Client: The target is a molecular chaperone from Chitinophagaceae, or possibly one domain of it: MKYYLCTLSALLLVSLSVSAQKVGIQPSILEFHVVPGVTESQVIRISNMSEAKVSFQAYLADWLRDSTGAHHYYKPDTLSRSCASWVAIDKNFIEVEPGKTEELVVRLQAPLDTKLFKQMKWAMLFLQSAEEQDSADRKNKQFNTKIKELLRVGVHIYQTPPAVTQMSAKAVTLKPVDGEKNAYDLYMVNTGETMLQCKAHLEVTNVATGAAFKLDKIEFPVFPDGKRTVRLVIPDTVPKGKYSALAILDIGEDASLEAIERTIEVK

The starting nanobody, numbered sequentially along its chain, is: QVQLVESGGGLVQSGDSLRLSCTASGRLSRFRRVGWYRQAPGKRRELVADILGESPPYYADSVKGRFTISRDNTKDTVYLQMNSLKPEDTAVYYCNAGDSGGRKDYWGKGTQVTVSS

Folding the sequences together gives this model.
């Protein structure tokens, strides 16, 4: 089980990098399991596949996901679940020459206070473009519109103490989406101690004919105590009619599935 | 505005001890992270030791057991006690301070430490 979780994280990071054509940053998630007074290190690799030197400022933030999955950022050490104040980075300005890879060492230096190891904690490490406009570019704004966009890439830092292992969730409601044909919002809550990598899908059975369809899964993460609404869409390939719909919430291989059922009309 | 000034470097023999001091022009207590880095000729700057908040001090493997970092916020000073010095410890040593968020760091100008055989 432990090896499979690490493998899945690495594969996801490689496949999802938007900056792979110019700048690659790996990994996008650092998972730590420190105990009181222990320091562990991990390395972020920043690869420059462009023709110009790139520069980044590295800094920490606190963050949460809201019920839609959107991120909200705060100054470090603001939130009770923050481990940002435990993170040390060896340099906060990183330059990468064309065609080169630079390493950023990230240390998680755990305090001695054992009370701080009863819950999962997390932080965000941002790598933000440090490019400045040249003086010539400022003088020639009417001719030169090459205003470079700031690139900000977030590396997630997760601290899950070894004893913090409980996984549980509830599927709370399944409601039709106002103004949308054949779409349903599943509302769920993470009632466990760890971050959950949830998978949800619909299984629909025609009440008249017994025809059954297992629909595509949607995957989404949810922090401890987190709430999430996800949209489950019934494709046009499902024939019109009255169905028994079962929304299934899967939170992991060894955990019980959560489910919620309702009768629906596919139009 | 904060300035960091290192002192205590010099030329010593292998096996000797030195104590480096770094005095801040402002209140050191505002900084959650303080530390020492070093740079030998032709090498990248490397972390030697740091203090981060309430966590135990961190030491590079090459100096663990020989070097001790401490801070005295009443004197606005960071110390590096270097025992059992080796020629491989020869470098310019830099004092560093910053907040836990990493947005702003302050660096001293450095002090030379040279360890002869």
């Amino acid at each position: 089980m432990k090896y499979y979780l690490c493998t899945l994280s690495a594969l996801l990071l490689v496949s999802l990098s938007v900056s792979a054509q110019k700048v690659g940053i790996q990994p996008s998630i650092l998972e730590f399991h420190v105990v009181p007074g222990v320091t562990e290190s991990q390395v972020i690799r920043i690869s420059n596949m462009s023709e110009a030197k790139v520069s980044f400022q590295a800094y920490l933030a606190d963050w949460l996901r809201d019920s839609t999955g959107a991120h909200h950022y705060y100054k470090p050490d603001t939130l009770s679940r923050s481990c940002a104040s435990w993170v040390a980075i060896d340099k906060n300005f990183i330059e990468v020459e064309p065609g080169k890879t630079e390493e950023l060492v990230v240390r998680l230096q755990a305090p001695l206070d054992t009370k701080l190891f009863k819950q999962m904690k997390w932080a965000m490490l941002f790598l933000q473009s440090a490019e400045e406009q040249d003086s010539a570019d400022r003088k020639n704004k009417q001719f030169n519109t090459k205003i470079k966009e700031l690139l900000r890439v977030g590396v997630h830092i997760y601290q899950t103490p070894p004893a913090v292992t409980q996984m549980s969730a509830k599927a709370v409601t399944l409601k039709p989406v106002d103004g949308e044909k054949n779409a349903y919002d599943l509302y769920m809550v993470n009632t466990g101690e760890t971050m959950l990598q949830c998978k949800a899908h619909l299984e629909v059975t025609n009440v008249a004919t017994g025809a059954a369809f297992k629909l595509d899964k949607i995957e989404f993460p949810v922090f401890p105590d987190g709430k999430r609404t996800v949209r489950l869409v019934i494709p046009d390939t499902v024939p019109k009619g009255k169905y028994s719909a079962l929304a299934i919430l899967d939170i992991g291989e060894d955990a019980s599935l959560e489910a919620i059922e309702r009768t629906i009309e596919v139009k | 505005q904060v300035q960091l000034v290192e002192s205590g470097g010099g030329l010593v023999q292998s096996g000797d001890s030195l104590r480096l001091s770094c005095t801040a022009s402002g209140r050191l207590s505002r900084f959650r992270r303080v530390g020492w880095y070093r740079q030998a000729p032709g090498k990248r700057r490397e972390l030697v030791a740091d203090i981060l908040g309430e966590s135990p001090p961190y030491y590079a493997d090459s100096v663990k057991g020989r070097f001790t970092i401490s801070r005295d916020n009443t004197k606005d000073t960071v110390y590096l006690q270097m025992n059992s010095l080796k020629p491989e410890d020869t470098a310019v040593y830099y004092c560093n301070a910053g907040d836990s968020g990493g947005r702003k760091d302050y660096w001293g100008k450095g002090t030379q430490v040279t360890v002869s055989s």

Consultant: All structures and binding effects discussed here are computed, not measured.

Client: What does D50E/P56A do to the nanobody?

Consultant: It is predicted to bind far worse. In CDR2, D50 forms a salt bridge with target R107, and P56 rests against target G37 and L112. Glutamate keeps the charge but reaches farther, while alanine gives up proline's rigid ring. The mutant has no reliable pose, so the cause is unclear.

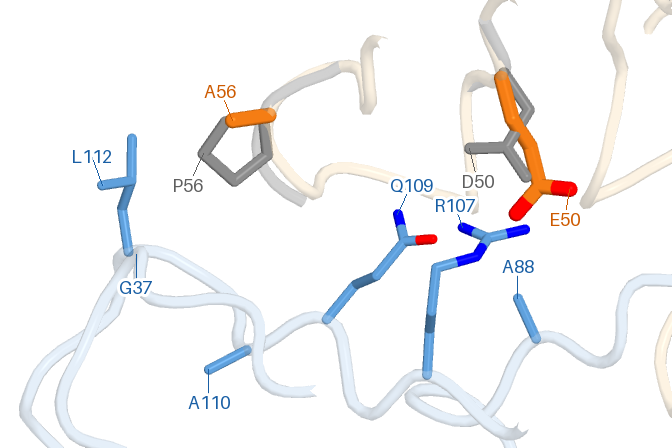
D50E/P56A on the earlier pose near target R107, G37 and L112, with old side chains gray, new ones orange and target residues blue. Each close-up shows one of several predicted models, with close polar atoms joined by dashes; some don't hold up in repeat predictions, and the text doesn't count them.

Client: And L52A/Y58W, also in CDR2?

Consultant: A large predicted loss, again without a dependable pose. L52 covers target W86, V87, A88 and Q109, while Y58 lies against target T39, R107 and Q109. Alanine may leave a gap, or tryptophan may crowd its neighbors.

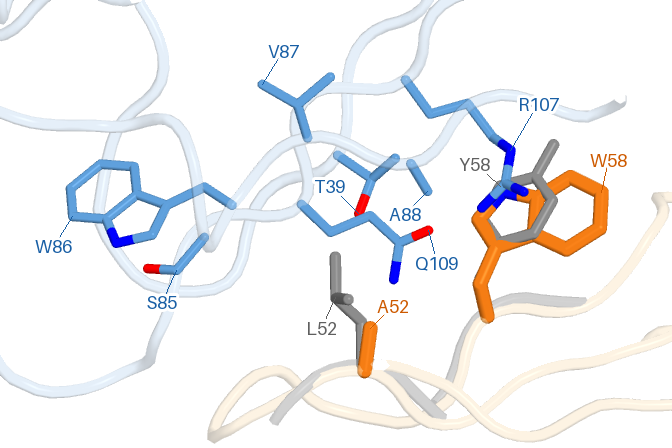
L52A/Y58W on the earlier pose, with target T39, W86, R107 and Q109.

Client: What about S55T/G102A?

Consultant: That is expected to hurt badly. S55 in CDR2 hydrogen-bonds to the backbone of target Q109, and G102 in CDR3 uses its own backbone to bond to target N92. Each replacement adds a methyl group, perhaps where room is short, but no trustworthy pose emerges to show it.

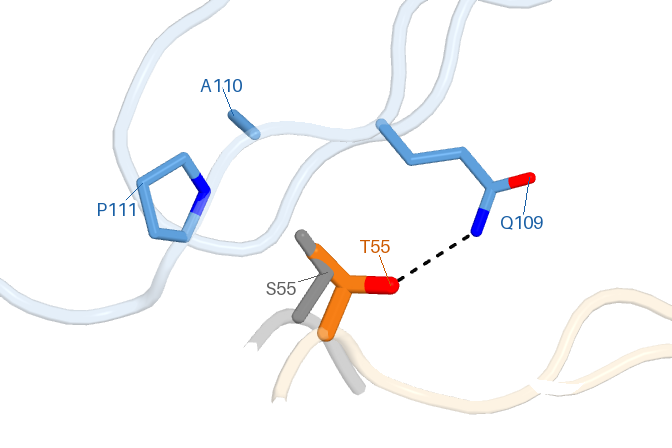
S55T beside target Q109, A110 and P111.

Client: How does R33L/P56H fare?

Consultant: It is predicted to be very damaging, and its placement is uncertain. R33 in CDR1 only grazes target A88, so I suspect the loss of P56's fit against target G37 and L112.

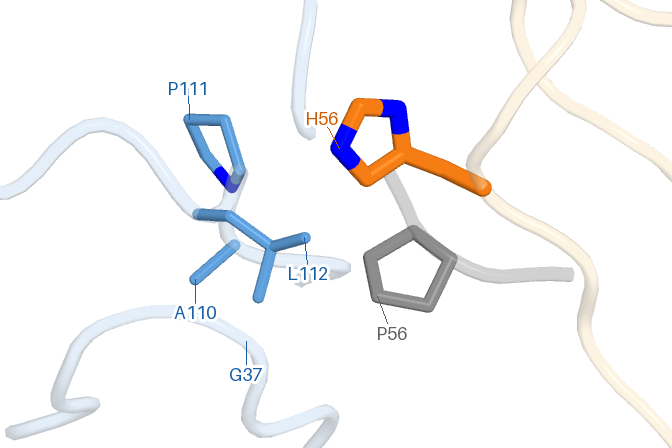
P56H on the earlier pose, near target G37 and L112.

Client: What happens with R103I/D105S in CDR3?

Consultant: This mutant is predicted to bind better and becomes the running best. R103 lies against target Y59, whereas isoleucine only brushes Y59 and N92. D105 skims target N92, and serine makes no lasting contact. Binder R33 also ends up near the like-charged target R107. These contacts don't explain the gain.

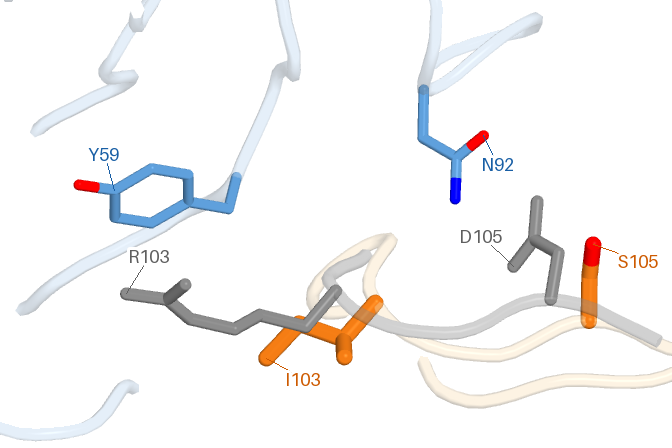
R103I/D105S with target Y59 and N92.

Client: From there, D50S/S55T?

Consultant: Binding is predicted to be much worse, with no credible pose. In the running best, D50 pairs with target R107 and hydrogen-bonds to Q109, while S55 bonds to the backbone of target Q109 and A110. Serine cannot make the salt bridge, and threonine is now part of a second heavy loss, though neither replacement is isolated.

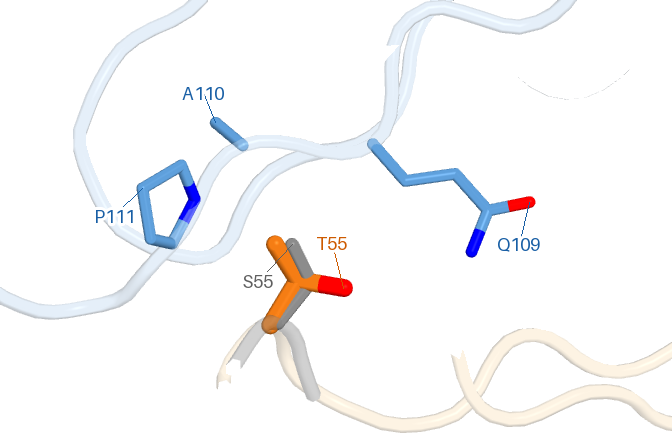
S55T on the earlier pose, beside target Q109 and A110.

Client: And D50L/I103N?

Consultant: Predicted binding is about unchanged, but the nanobody sits differently. L50 trades aspartate's bonds to target R107 and Q109 for nonpolar contact with target P162, and N103 meets target E31 instead of Y59 and N92. So this doesn't show that leucine suits the original site. The running best stays.

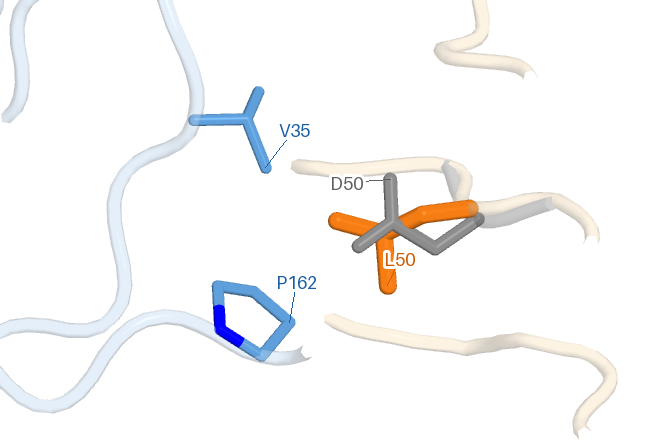
D50L with target V35 and P162, the old binder laid onto the new pose.

Client: What does G98Q/S105Y do?

Consultant: It is expected to help, and both replacements carry forward. Neither old CDR3 residue holds a steady contact. Y105 now hydrogen-bonds to the backbone of target I89 and lies along D90, K91 and N92, while Q98 just reaches I89. Tyrosine's broad ring and hydroxyl plausibly suit this polar stretch, though the credit is shared. Framework Y37 gains a bond to target D90, binder R32 shifts its bond from target S85 to V87, and G102 loses its bond to target N92.

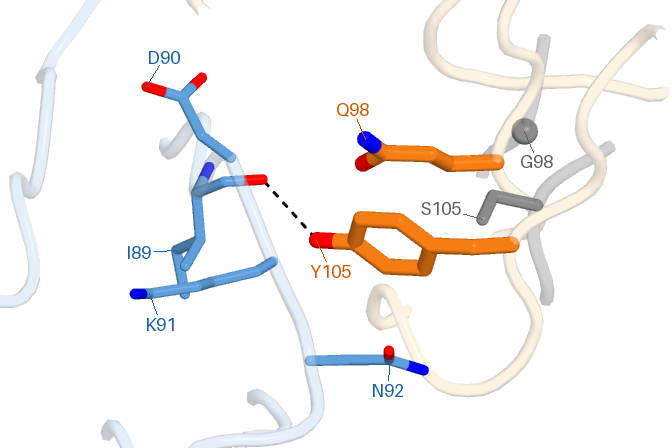
G98Q/S105Y along target I89, D90, K91 and N92.

Client: How about R33L/K104R?

Consultant: A predicted gain, making this the running best. By now R33 touches target A88 and forms a salt bridge with D90, but also sits near positive R107. Leucine keeps the A88 contact and sheds both charge interactions, so relief from repulsion may outweigh the lost bridge. R104, like the lysine, hardly touches target N92. G102 regains its bond there, while L52 slips off target V87 and A88. Since R33L also appears in the earlier loss with P56H, its partner or the surrounding sequence probably matters.

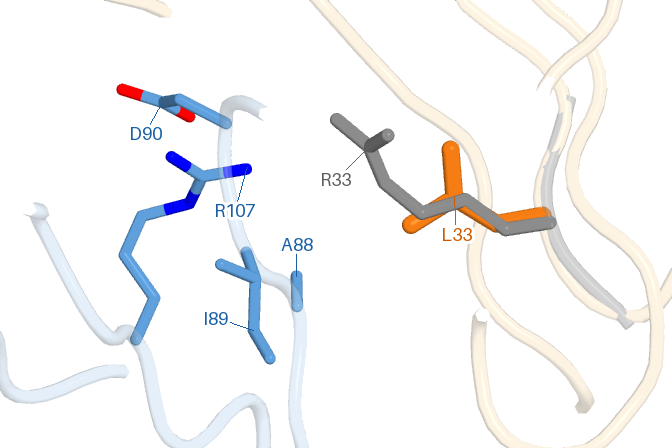
R33L among target A88, D90 and R107.

Client: What comes of P56L/G101N?

Consultant: The mutant is predicted to bind far worse. L56 leaves proline's spot on target G37 and L112 for W86, Q109 and P111. In CDR3, G101's backbone bond to the backbone of target L60 disappears, and asparagine finds no stable partner. Framework Y37 also lets go of target D90. New contacts form, but apparently don't compensate.

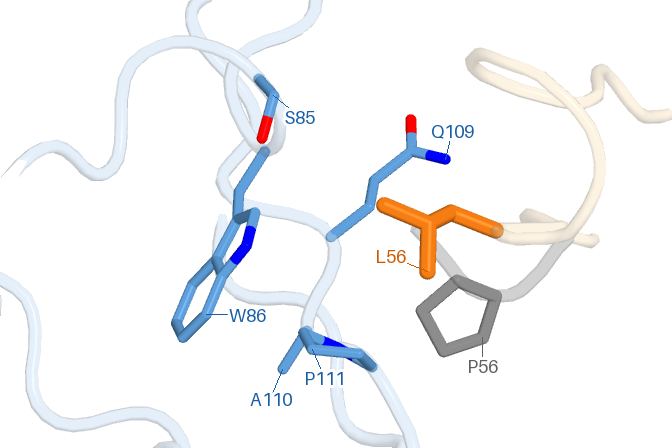
P56L near target W86, Q109 and P111, the old binder laid onto the new pose.

Client: And E54I/P56M?

Consultant: That is predicted to be severely damaging. In CDR2, I54 loses glutamate's faint contact with target P111 and L112, and M56 moves from target G37 and L112 to Q109. The bonds from Y37 to target D90 and from D50 to target Q109 also go. Proline may hold the loop in a shape that the wider interface needs.

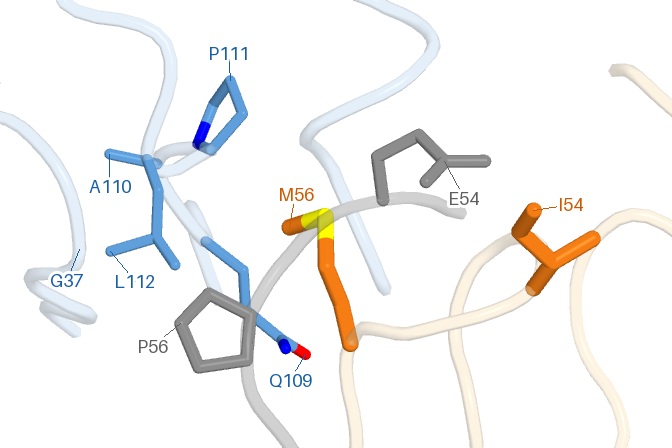
E54I/P56M with target G37, Q109, P111 and L112.

Client: What about Y58H/G101Y?

Consultant: It is predicted to be tolerated, with no clear change, so neither replacement is kept. Histidine's smaller ring meets the same target T39, R107 and Q109. Y101 preserves the backbone bond to target L60, adds contact with L60, P76, D77, A84 and S85, and hydrogen-bonds to D77. There seems to be room here, although the extra contact brings the pair no net benefit.

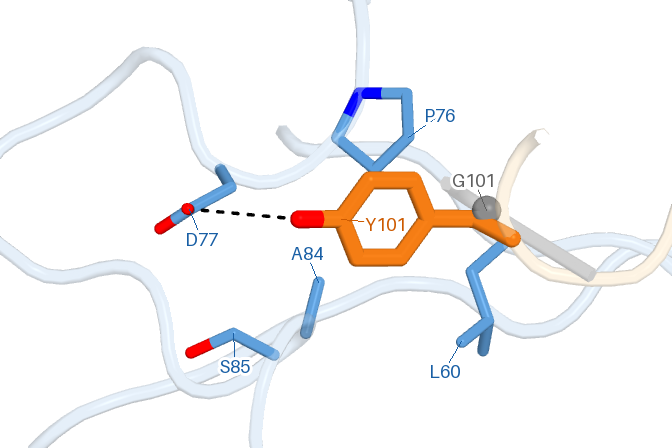
G101Y with target L60, P76, D77, A84 and S85.

Client: How does P56Y/Q98V do?

Consultant: The predicted loss is large, and no convincing pose is found. Q98 has only a glancing contact with target I89 to lose, so displacing P56 from target G37 and L112 is the likelier cause.

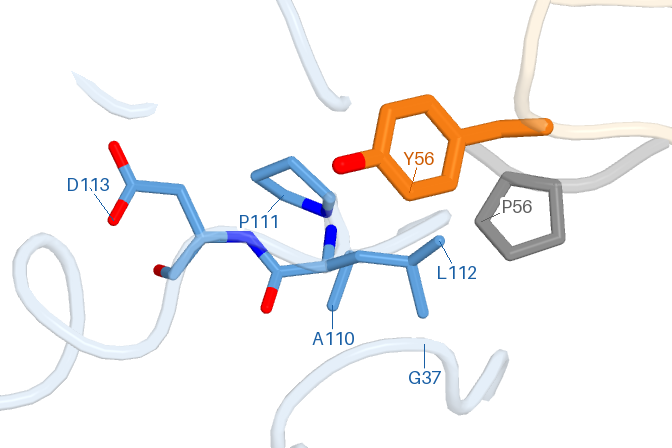
P56Y on the earlier pose, near target G37, L112 and D113.

Client: And S55A/Y105S?

Consultant: It is expected to hurt. A55 still touches target Q109 but lacks the hydroxyl that bonds to its backbone. S105 gives up tyrosine's bond to target I89 and contact with K91, barely reaching N92. Y37's bond to target D90 is lost too. Either replacement could be responsible.

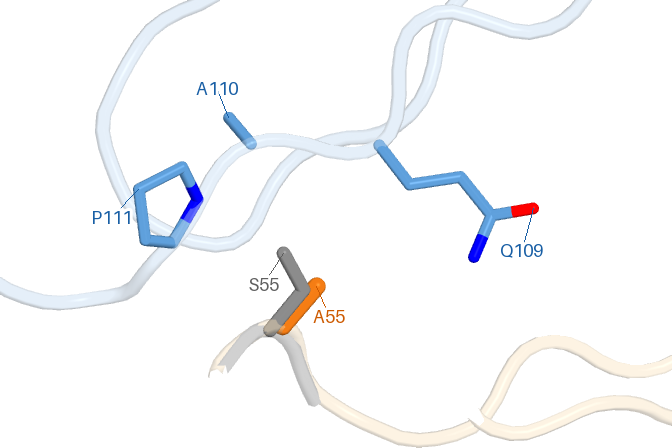
S55A beside target Q109, A110 and P111.

Client: Which design is best overall?

Consultant: The one carrying R33L/G98Q/R103I/K104R/D105Y, which is predicted to bind far better than the start, in a confidently modelled pose: QVQLVESGGGLVQSGDSLRLSCTASGRLSRFRLVGWYRQAPGKRRELVADILGESPPYYADSVKGRFTISRDNTKDTVYLQMNSLKPEDTAVYYCNAQDSGGIRYYWGKGTQVTVSS

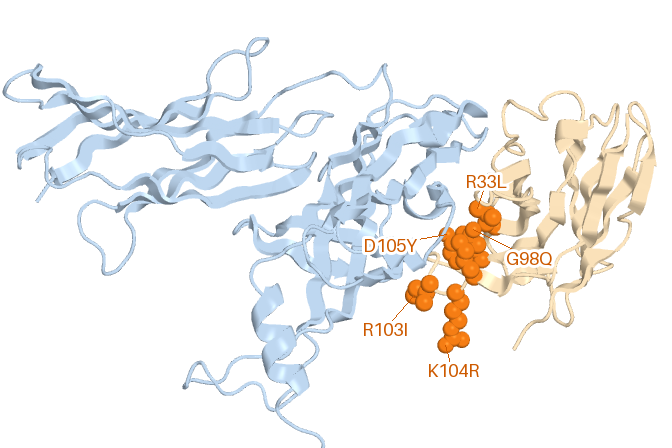
The final complex, target pale blue and binder pale orange, with side chains that differ from the start as orange spheres.

Client: What does this target want from a binder?

Consultant: The predictions favor an intact CDR2: aspartate at 50 for target R107, leucine at 52 against W86 and Q109, serine at 55 for Q109's backbone, proline at 56 against G37 and L112, and a flat ring at 58. Along target A88 to N92, they favor uncharged leucine at 33 and tyrosines at 37 and 105. Framework R44 pairs with target E102, while the backbone of binder residues 101 to 103 bonds to target L60, Q57 and N92.

They disfavor replacing P56, since small, aliphatic and aromatic substitutes all accompany large predicted losses. Altering S55 or shrinking Y105 also looks risky, as may a positive charge at 33 near target R107. Because every replacement comes paired, these preferences remain inferences.